# Reviewing a minibinder against the ThsB TIR-like domain

The binder covered a surface near the target's C-terminus: the end of a helix, a short strand, part of a neighbouring helix and an extended tail of mixed acidic and hydrophobic residues. The target was a Thoeris protein ThsB TIR-like domain-containing protein from Pseudomonadota.

Target sequence: MSEKDPIRIFVAHLFDEDADYSRLFEYLESRDNFFYVNTSRPDDMPAGGGEAIRDTLRKQINAAEIVIVPVATHNRNPELVDFQMDLAESLNKPLLGIRSFGGTVMLSKELLQRCADVVEWNDRVITDAIRKLARNEDTSQWEVIDFDPDLL

Starting binder: QRRFDLEAEFEAFIDALAERFGISPDFVRNKLERGFRDFRDYLEARDLSSAEKAELFRKYRENQTEQLREYLAQ

Predicted starting complex, target first:
């Protein structure tokens, strides 16, 4: 991963302060060789209602290579996050879900049906998933189902 | 005699799991693809008939289905 070609990332947000949104960037910053650009602007709520909101989110998502959906953020406002996922799908962006911090929010069928992966709250797992889904990099996977030949 | 096509059978298995559990095929693939590569290597290291490969793949599918079910229940 080169500092000269950072991965462009959009993180689903509610235009407010969100613990899992902020925590995600703390985890990404903790990785020495993970270079990214955040296309999300949660402090930039447009005036003018739904169409202005759609255009703003569409621009932010279109600028990204991958859309990350924190499960806890989705749970706080499923309608607004589903809308962001709709935009991502229309723009052919992969969706990566991240389980709630502390594991207290259950995965919804909506996220399981739409996300290409949903991963635990672990810095290495998250950055490996981003590299795989955004850039098709061959990375070690922590949350995979391996083959056990002893069970044959 | 028709050749056992392991890659095509794996793609069908992914689709069947996605339908059974109501999840995306990409989700299933991302969870299973490393294990499948290892299973394929396991078969390739052996001199197996098509029938033997099919039987081992049936057992593989049963095991992976149970593990996916457990993963989703977490």
């Amino acid at each position: 991963m080169s500092e000269k070609d950072p991965i462009r990332i959009f993180v689903a947000h509610l235009f407010d302060e969100d613990a899992d949104y902020s925590r995600l960037f703390e985890y990404l910053e903790s990785r020495d060789n993970f270079f990214y650009v955040n296309t999300s602007r949660p402090d930039d709520m447009p005036a003018g209602g739904g169409e202005a909101i759609r255009d703003t989110l569409r621009k932010q998502i279109n600028a990204a290579e991958i859309v990350i959906v924190p499960v806890a953020t989705h749970n706080r406002n499923p309608e607004l996050v589903d809308f962001q996922m709709d935009l991502a799908e229309s723009l052919n962006k992969p969706l990566l879900g991240i389980r709630s911090f502390g594991g207290t929010v259950m995965l919804s069928k909506e996220l399981l049906q739409r996300c290409a992966d949903v991963v635990e709250w672990n810095d290495r797992v998250i950055t490996d998933a981003i590299r795989k889904l955004a850039r098709n990099e061959d990375t070690s996977q922590w949350e995979v189902i391996d083959f056990d030949p002893d069970l044959l | 005699q028709r050749r056992f096509d392991l890659e095509a059978e794996f793609e069908a298995f992914i689709d069947a799991l996605a339908e059974r559990f109501g999840i995306s095929p990409d989700f299933v693939r991302n969870k299973l693809e490393r294990g499948f590569r290892d299973f394929r290597d396991y078969l390739e290291a052996r001199d197996l008939s098509s029938a033997e490969k099919a039987e081992l793949f049936r057992k593989y599918r049963e095991n992976q289905t149970e593990q996916l079910r457990e993963y989703l229940a977490q």

The binder was a helical miniprotein of 74 residues, and every target residue named here is numbered 99 or higher. Each round tested mutations on the working design, meaning the best design so far. All structures and binding effects came from computation rather than measurement.

## Round 1: F27I

The predicted effect of F27I on binding, judged against the starting design, was a reduction. F27, in binder helix 2, had rested against target L112, A116, D117 and V118, with a backbone hydrogen bond to A116. The variant could not be placed reliably, perhaps because a short, branched side chain could not cover that patch as the ring had.

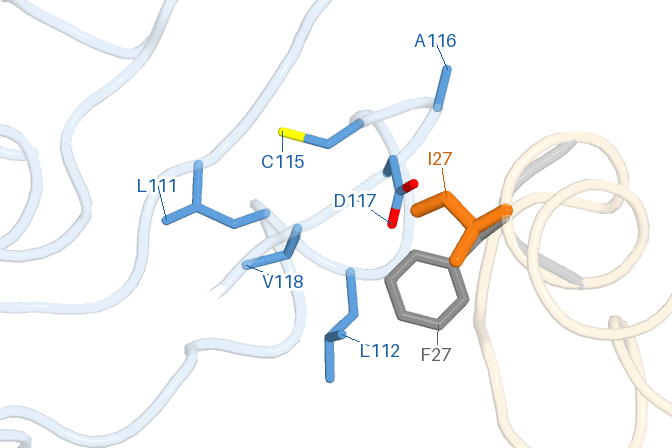
F27I overlaid on the earlier pose near target L112, A116, D117 and V118, with the old side chain gray, the new one orange and target residues blue. Each close-up shows one of several predicted models, with close polar atoms joined by dashes; the discussion ignores those that don't recur across predictions.

## Round 2: F27I+R34Y

The F27I+R34Y variant underperformed the working design in modelled binding. R34, also in helix 2, had formed a salt bridge with target D146 and a hydrogen bond to the Q141 backbone. Tyrosine could not supply that charge and did not rescue F27I, as the complex remained uncertain.

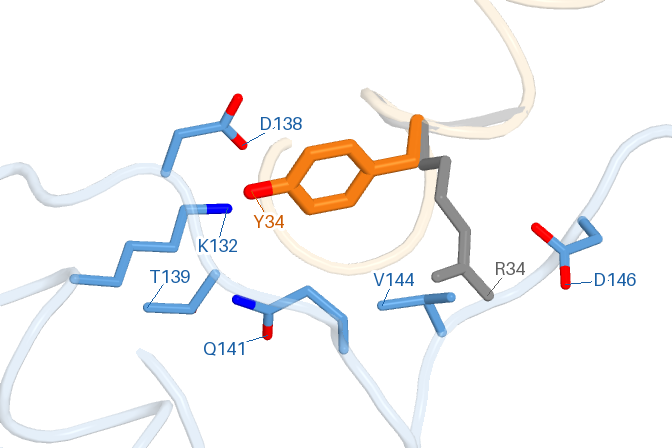
R34Y overlaid on the earlier pose near target Q141, V144 and D146.

## Round 3: F27M

F27M was flagged in the prediction as probably looser than the working design. Methionine is unbranched and flexible, yet it too gave no dependable fit against target L112 and A116. This suggested that hydrophobicity alone could not replace the phenyl ring.

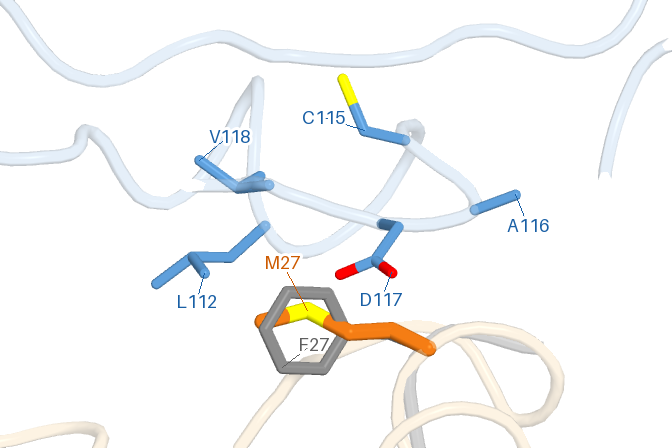
F27M overlaid on the earlier pose near target L112, A116, D117 and V118.

## Round 4: Y71M

When Y71M went into the binder, predicted affinity rose. Y71, in helix 3, had hydrogen-bonded to target E143 and the V118 backbone, whereas methionine lay against V144 and I145. Nonpolar contact with the tail apparently served better than polar bonds that must compete with water. Y71M was carried forward.

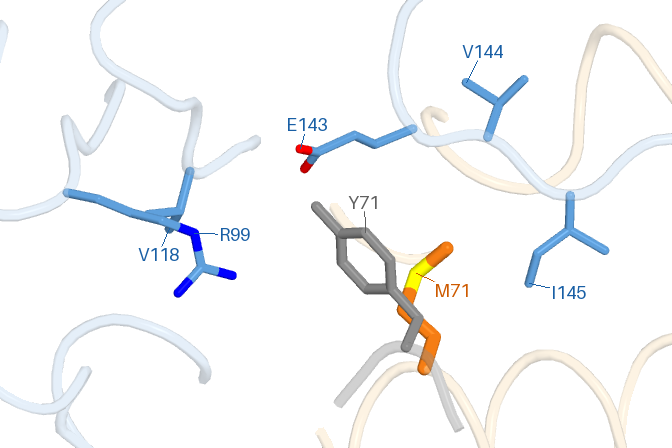
Y71M beside target V118, E143, V144 and I145.

## Round 5: E33Y

The computed effect of E33Y, judged against the working design, was a reduction in binding. E33 in helix 2 had paired with target K132, while tyrosine found no lasting partner. The binder shifted, losing the S24 backbone hydrogen bond and F27 packing at target L112, along with D26's contact with A116. That displacement may have mattered more than the salt bridge itself.

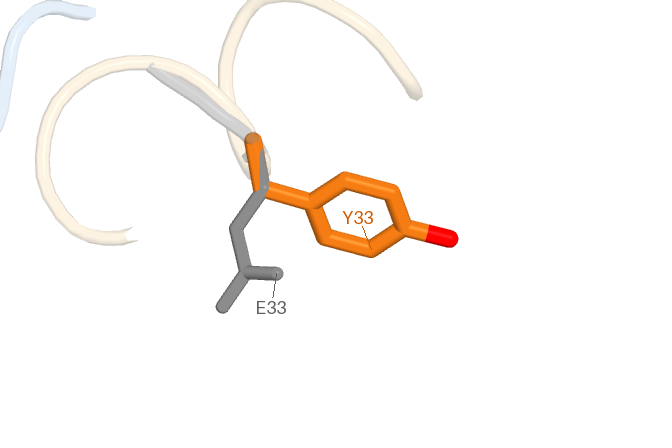
E33Y with the old binder overlaid on the new pose and no target residue near enough to draw.

## Round 6: F21K+N30L+G35L

The F21K+N30L+G35L variant fell far short of the working design in predicted binding. F21 in helix 1 had only grazed target K109. In helix 2, N30 had hydrogen-bonded to the target's A116 backbone, and G35 had brushed I145, D146 and F147. No reliable complex emerged. Leucine cannot make asparagine's side-chain bond and may have crowded the tail at position 35, but neither effect was isolated.

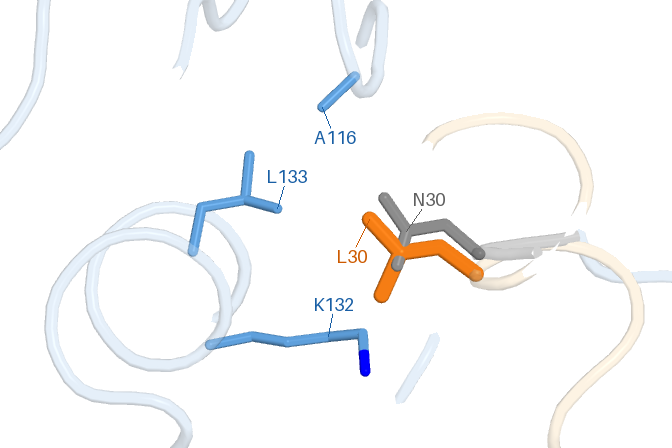
N30L overlaid on the earlier pose near target A116, K132 and L133.

## Round 7: K31A+L56K+Y60R

K31A+L56K+Y60R was modelled as probably much looser than the working design. K31 in helix 2 had linked the target's strand and tail through a salt bridge to D117 and hydrogen bonds to the E143 and I145 backbones. In helix 3, L56 had touched target L152 and Y60 had met F147. Removing that lysine while placing charges beside hydrophobic residues plausibly explained why no trustworthy arrangement was found.

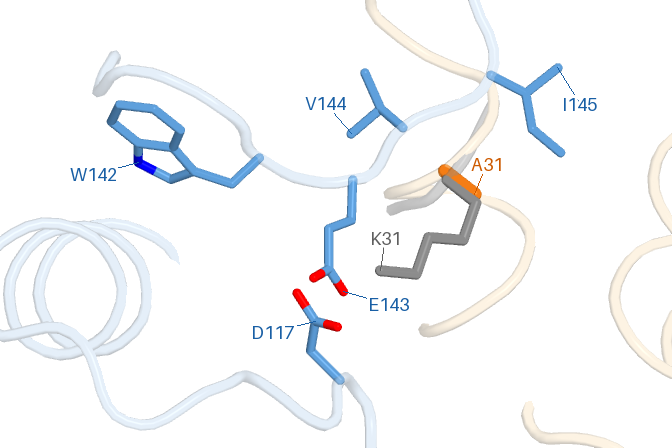
K31A overlaid on the earlier pose near target D117, E143 and I145.

## Round 8: E7D+F27L+E33S

With E7D+F27L+E33S in the binder, expected affinity fell sharply. E7 in helix 1 had made no regular target contact, but F27 had covered target L112, A116 and D117, and E33 had paired with K132. The variant's placement was uncertain. This echoed the earlier replacements of F27, although leucine could not be blamed alone.

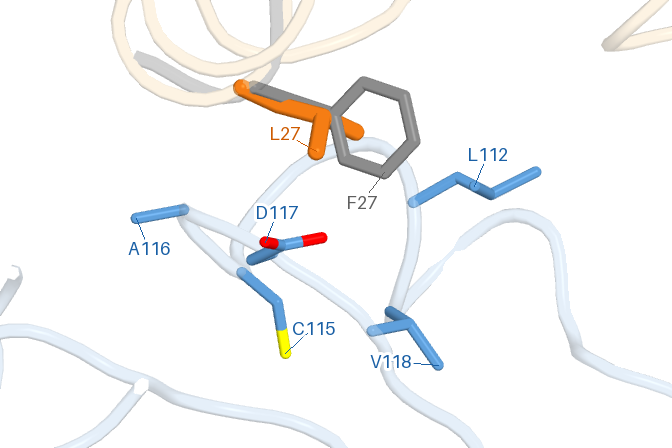
F27L overlaid on the earlier pose near target L112, A116 and D117.

## Round 9: F39M+Y42G

The predicted effect of F39M+Y42G was a large reduction in binding relative to the working design. These helix 2 rings had both pressed on target F147, with Y42 also reaching P149 and L152. No convincing complex formed. Glycine probably stripped away support for the tail and may also have weakened the helix.

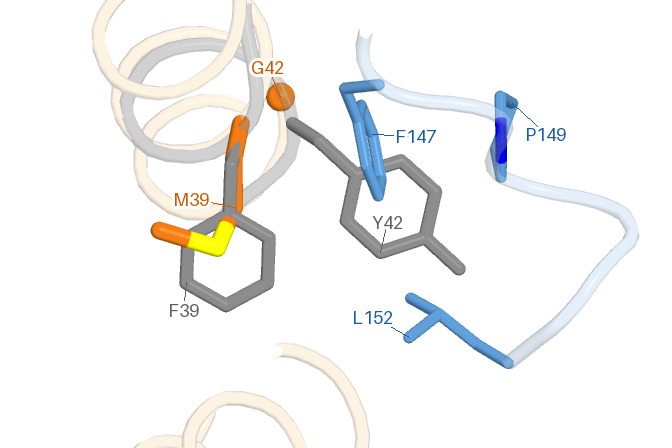
F39M+Y42G overlaid on the earlier pose near target F147, P149 and L152.

## Round 10: F27Y+L56P+L68F

The F27Y+L56P+L68F variant greatly underperformed the working design in computed binding. F27 had occupied the patch around target A116, while L56 and L68 had met L152 and I145, respectively. With no secure placement, the cause stayed open: proline may have distorted helix 3, or the added hydroxyl at 27 and larger side chain at 68 may have fitted poorly.

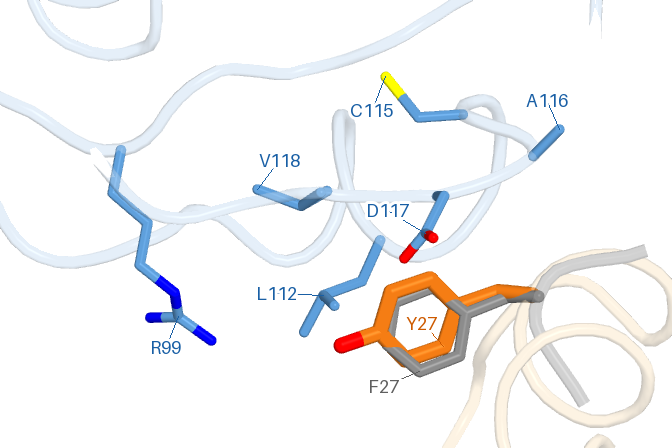
F27Y beside target R99, L112, A116, D117 and V118.

## Round 11: L17A+D26P

L17A+D26P was flagged by the modelling as probably tighter than the working design. Position 17 in helix 1 had no stable target contact before or after, and P26 sat against target A116 as aspartate had. Elsewhere, binder R37 gained a salt bridge to target D138, while N63 lost its packing against L151. Proline may have suited the start of helix 2 and its nonpolar neighbour, but its share was not isolated. Both mutations were kept.

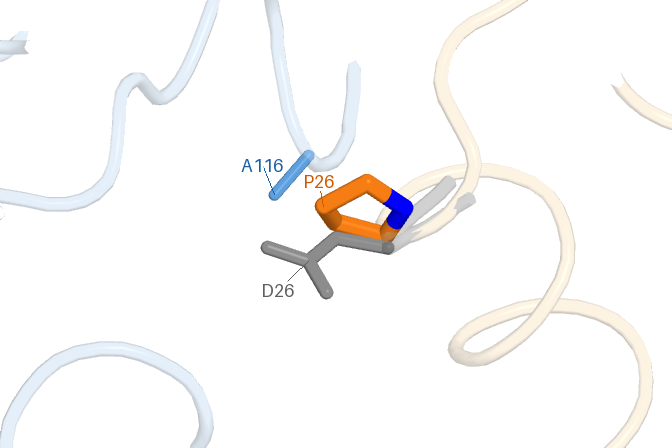
D26P beside target A116.

## Round 12: P26A

When P26A was introduced, predicted affinity held about level. Alanine preserved the contact with target A116, while the bridge from binder R37 to target D138 disappeared. Neither the proline ring nor that bridge therefore seemed essential. The working design retained P26.

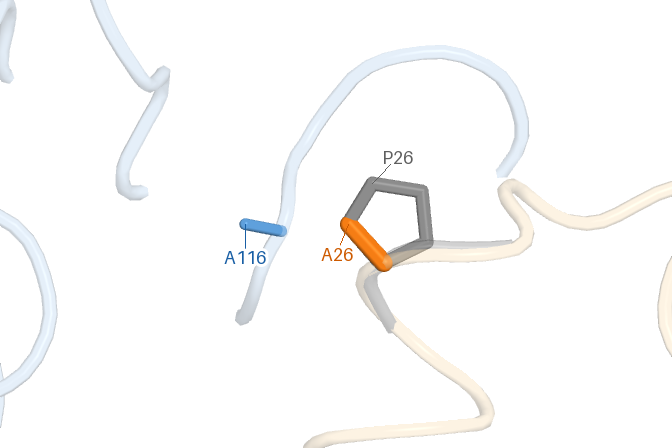
P26A beside target A116.

## Round 13: P26A+V28A+R61K

The modelled effect of P26A+V28A+R61K on binding, judged against the working design, was an improvement. A26 still touched target A116, and positions 28 in helix 2 and 61 in helix 3 had no persistent target partner in either form, so the contacts did not explain the gain. Because P26A alone had been neutral, the other mutations or the combination were probably responsible. All three were carried forward.

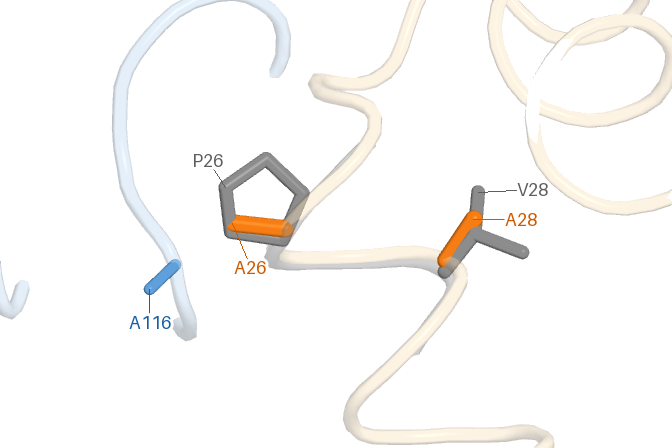
P26A+V28A shown with target A116.

## Round 14: L32W+R34K+Q64K

The L32W+R34K+Q64K variant trailed the working design by a wide margin in predicted binding. L32 in helix 2 had leaned on target I145, while R34 had paired with the D146 side chain and Q64 in helix 3 had hydrogen-bonded to its backbone. The variant had no well-defined position on the target. Tryptophan may have been too bulky, and the lysines may have lacked the geometry to hold D146 despite their complementary charge.

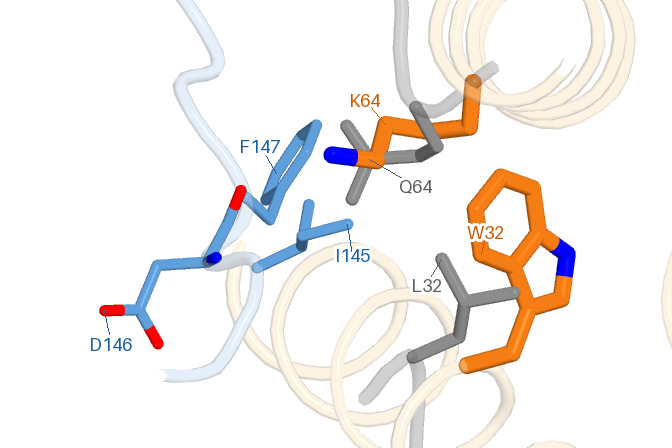
L32W+Q64K overlaid on the earlier pose near target I145, D146 and F147.

## Round 15: I23T+F27V+Q64M

I23T+F27V+Q64M came out of the prediction as probably far looser than the working design. I23, in the loop before helix 2, had only skimmed target L112 and Q113. Valine removed the ring that spanned target L112 and A116 to V118, and methionine could not reproduce Q64's hydrogen bond to the D146 backbone. Either loss could have contributed to the absence of a credible complex.

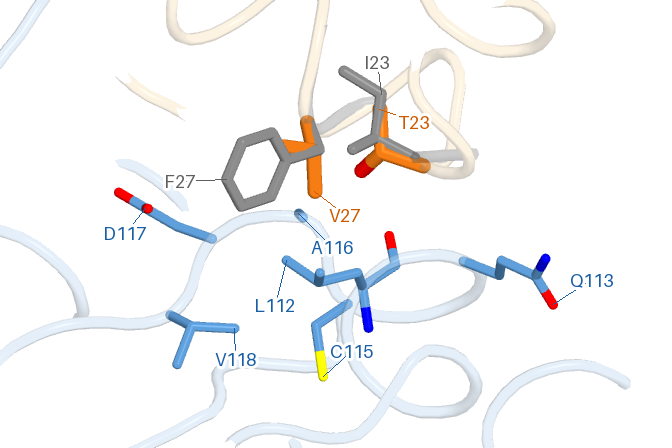
I23T+F27V overlaid on the earlier pose near target L112, Q113, A116 and V118.

## Round 16: A26M+N30Q+R34F

When A26M+N30Q+R34F went into helix 2, computed affinity dropped steeply. M26 stayed against target A116, position 30 exchanged a hydrogen bond to D117 for packing against K132, and position 34 gave up the D146 salt bridge to lie on Q141 and V144. Binder F27 gained a backbone bond to A116 and D38 no longer sat near the like-charged D146, but R37 approached the positive K132. The new packing seemed a poor substitute for the lost polar pairings.

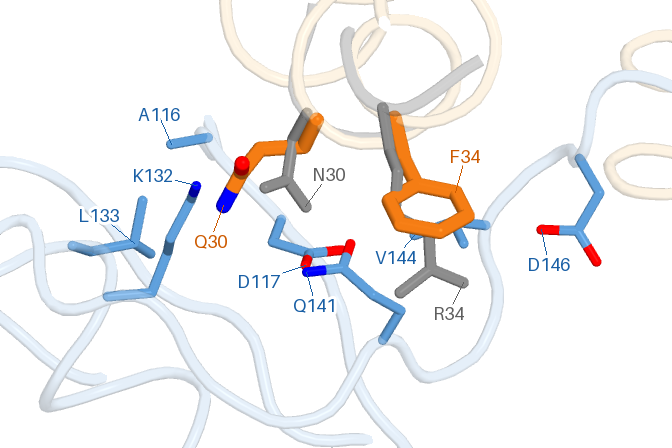
N30Q+R34F beside target D117, K132, Q141, V144 and D146.

## Round 17: I23V+F39M+Y42A

The expected effect of I23V+F39M+Y42A was a reduction in binding against the working design. V23 settled on target L112 and M39 reached F147 and L152, but A42 lost F147 and scarcely reached P149 and L152. Binder N63 and Q64 gained contact with F147, and Q67 bonded to the D146 backbone, while L32, D38 and K59 lost their packing on the tail. The rearrangement apparently could not make up for the missing rings.

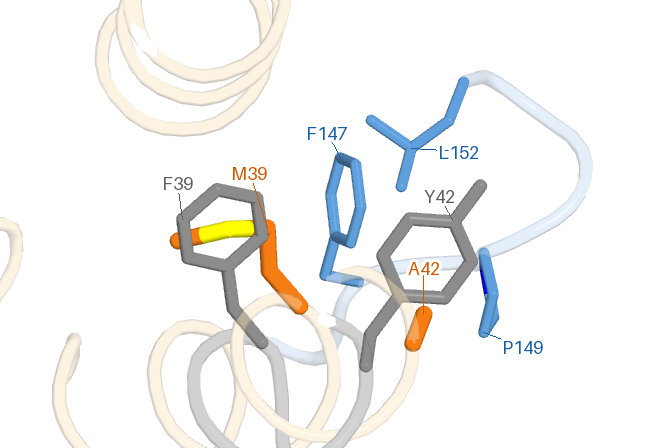
F39M+Y42A beside target F147, P149 and L152.

## Round 18: A26I+Y42L+Y60R

The A26I+Y42L+Y60R variant heavily underperformed the working design in modelled binding. I26 still met target A116, but L42 kept only F147, and R60 lost the hold that tyrosine had on it. The binder moved: K31 switched its hydrogen bond from the target's E143 backbone to that of V118, S24 left Q113 and R114, and the M71 backbone bonded to R99. Thinner aromatic cover around the tail was a likely contributor.

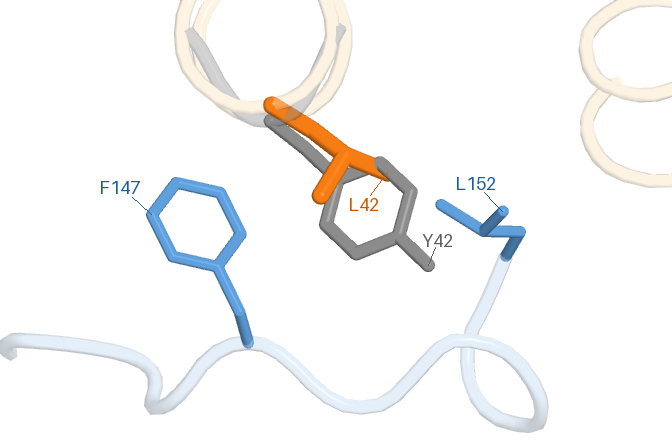
Y42L near target F147 and L152, with the old binder overlaid on the new pose.

## Round 19: I14L+Y60F+Q67A

I14L+Y60F+Q67A was flagged in the prediction as probably tighter than the working design. Position 14 in helix 1 remained without a regular target contact. In helix 3, F60 stayed on target F147 and A67 on I145, so shedding polar groups beside those hydrophobic residues may have helped, though no mutation was tested alone. The gain came despite losing the salt bridge from binder E33 to target K132. All three were kept.

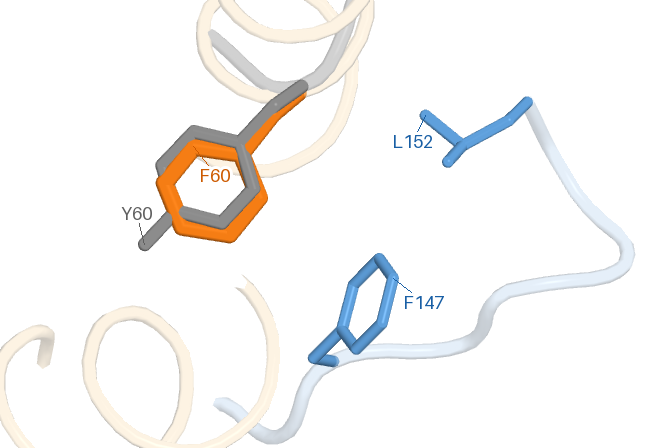
Y60F beside target F147 and L152.

## The resulting design

The best design came from round 19 and differed from the start by I14L+L17A+D26A+V28A+Y60F+R61K+Q67A+Y71M. Its predicted binding was far better than the starting design's, and its interface was modelled with confidence.

Final sequence: QRRFDLEAEFEAFLDAAAERFGISPAFARNKLERGFRDFRDYLEARDLSSAEKAELFRKFKENQTEALREMLAQ

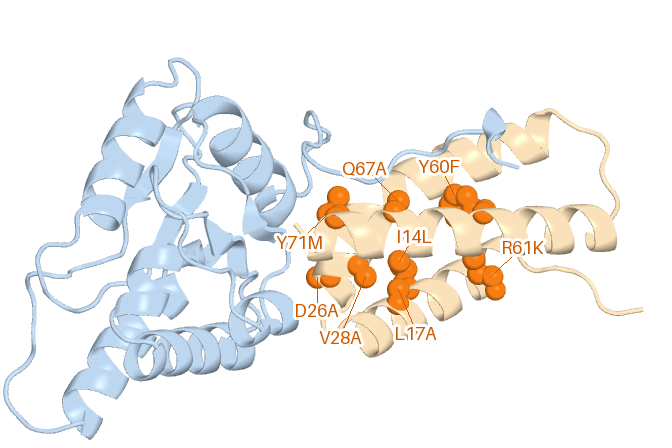
The whole final complex, with the target pale blue, the binder pale orange and side chains that differ from the start as orange spheres.

## What this target wants from a binder

At the target's helix end and strand, around L112, A116 and D117, the predictions favored phenylalanine at binder position 27. Isoleucine and methionine each fared worse alone, as did combinations containing leucine, valine or tyrosine. Beside it, S24 bonded to the target backbone, and either alanine or proline served at 26.

Along the tail, they favored a hydrophobic surface: aromatic rings at binder positions 39, 42 and 60 around target F147, leucine at 56 against L152, and L32, A67, L68 and M71 around I145. Methionine at 71 was the only gain traced to a single mutation. The best design also kept polar N30 near target A116 and K132, positive K31 and R34 opposite D117 and D146, and Q64 at the D146 backbone, although these were only tested in combinations. The E33 salt bridge appeared dispensable, even though tyrosine there was disfavored.

The predictions argued against combinations that removed the rings, put charges beside target F147 or L152, added bulk at binder positions 32, 35 or 68, or placed glycine or proline within the contacting helices. They favored preserving the aromatic and polar anchors while making modest, mostly nonpolar changes around them.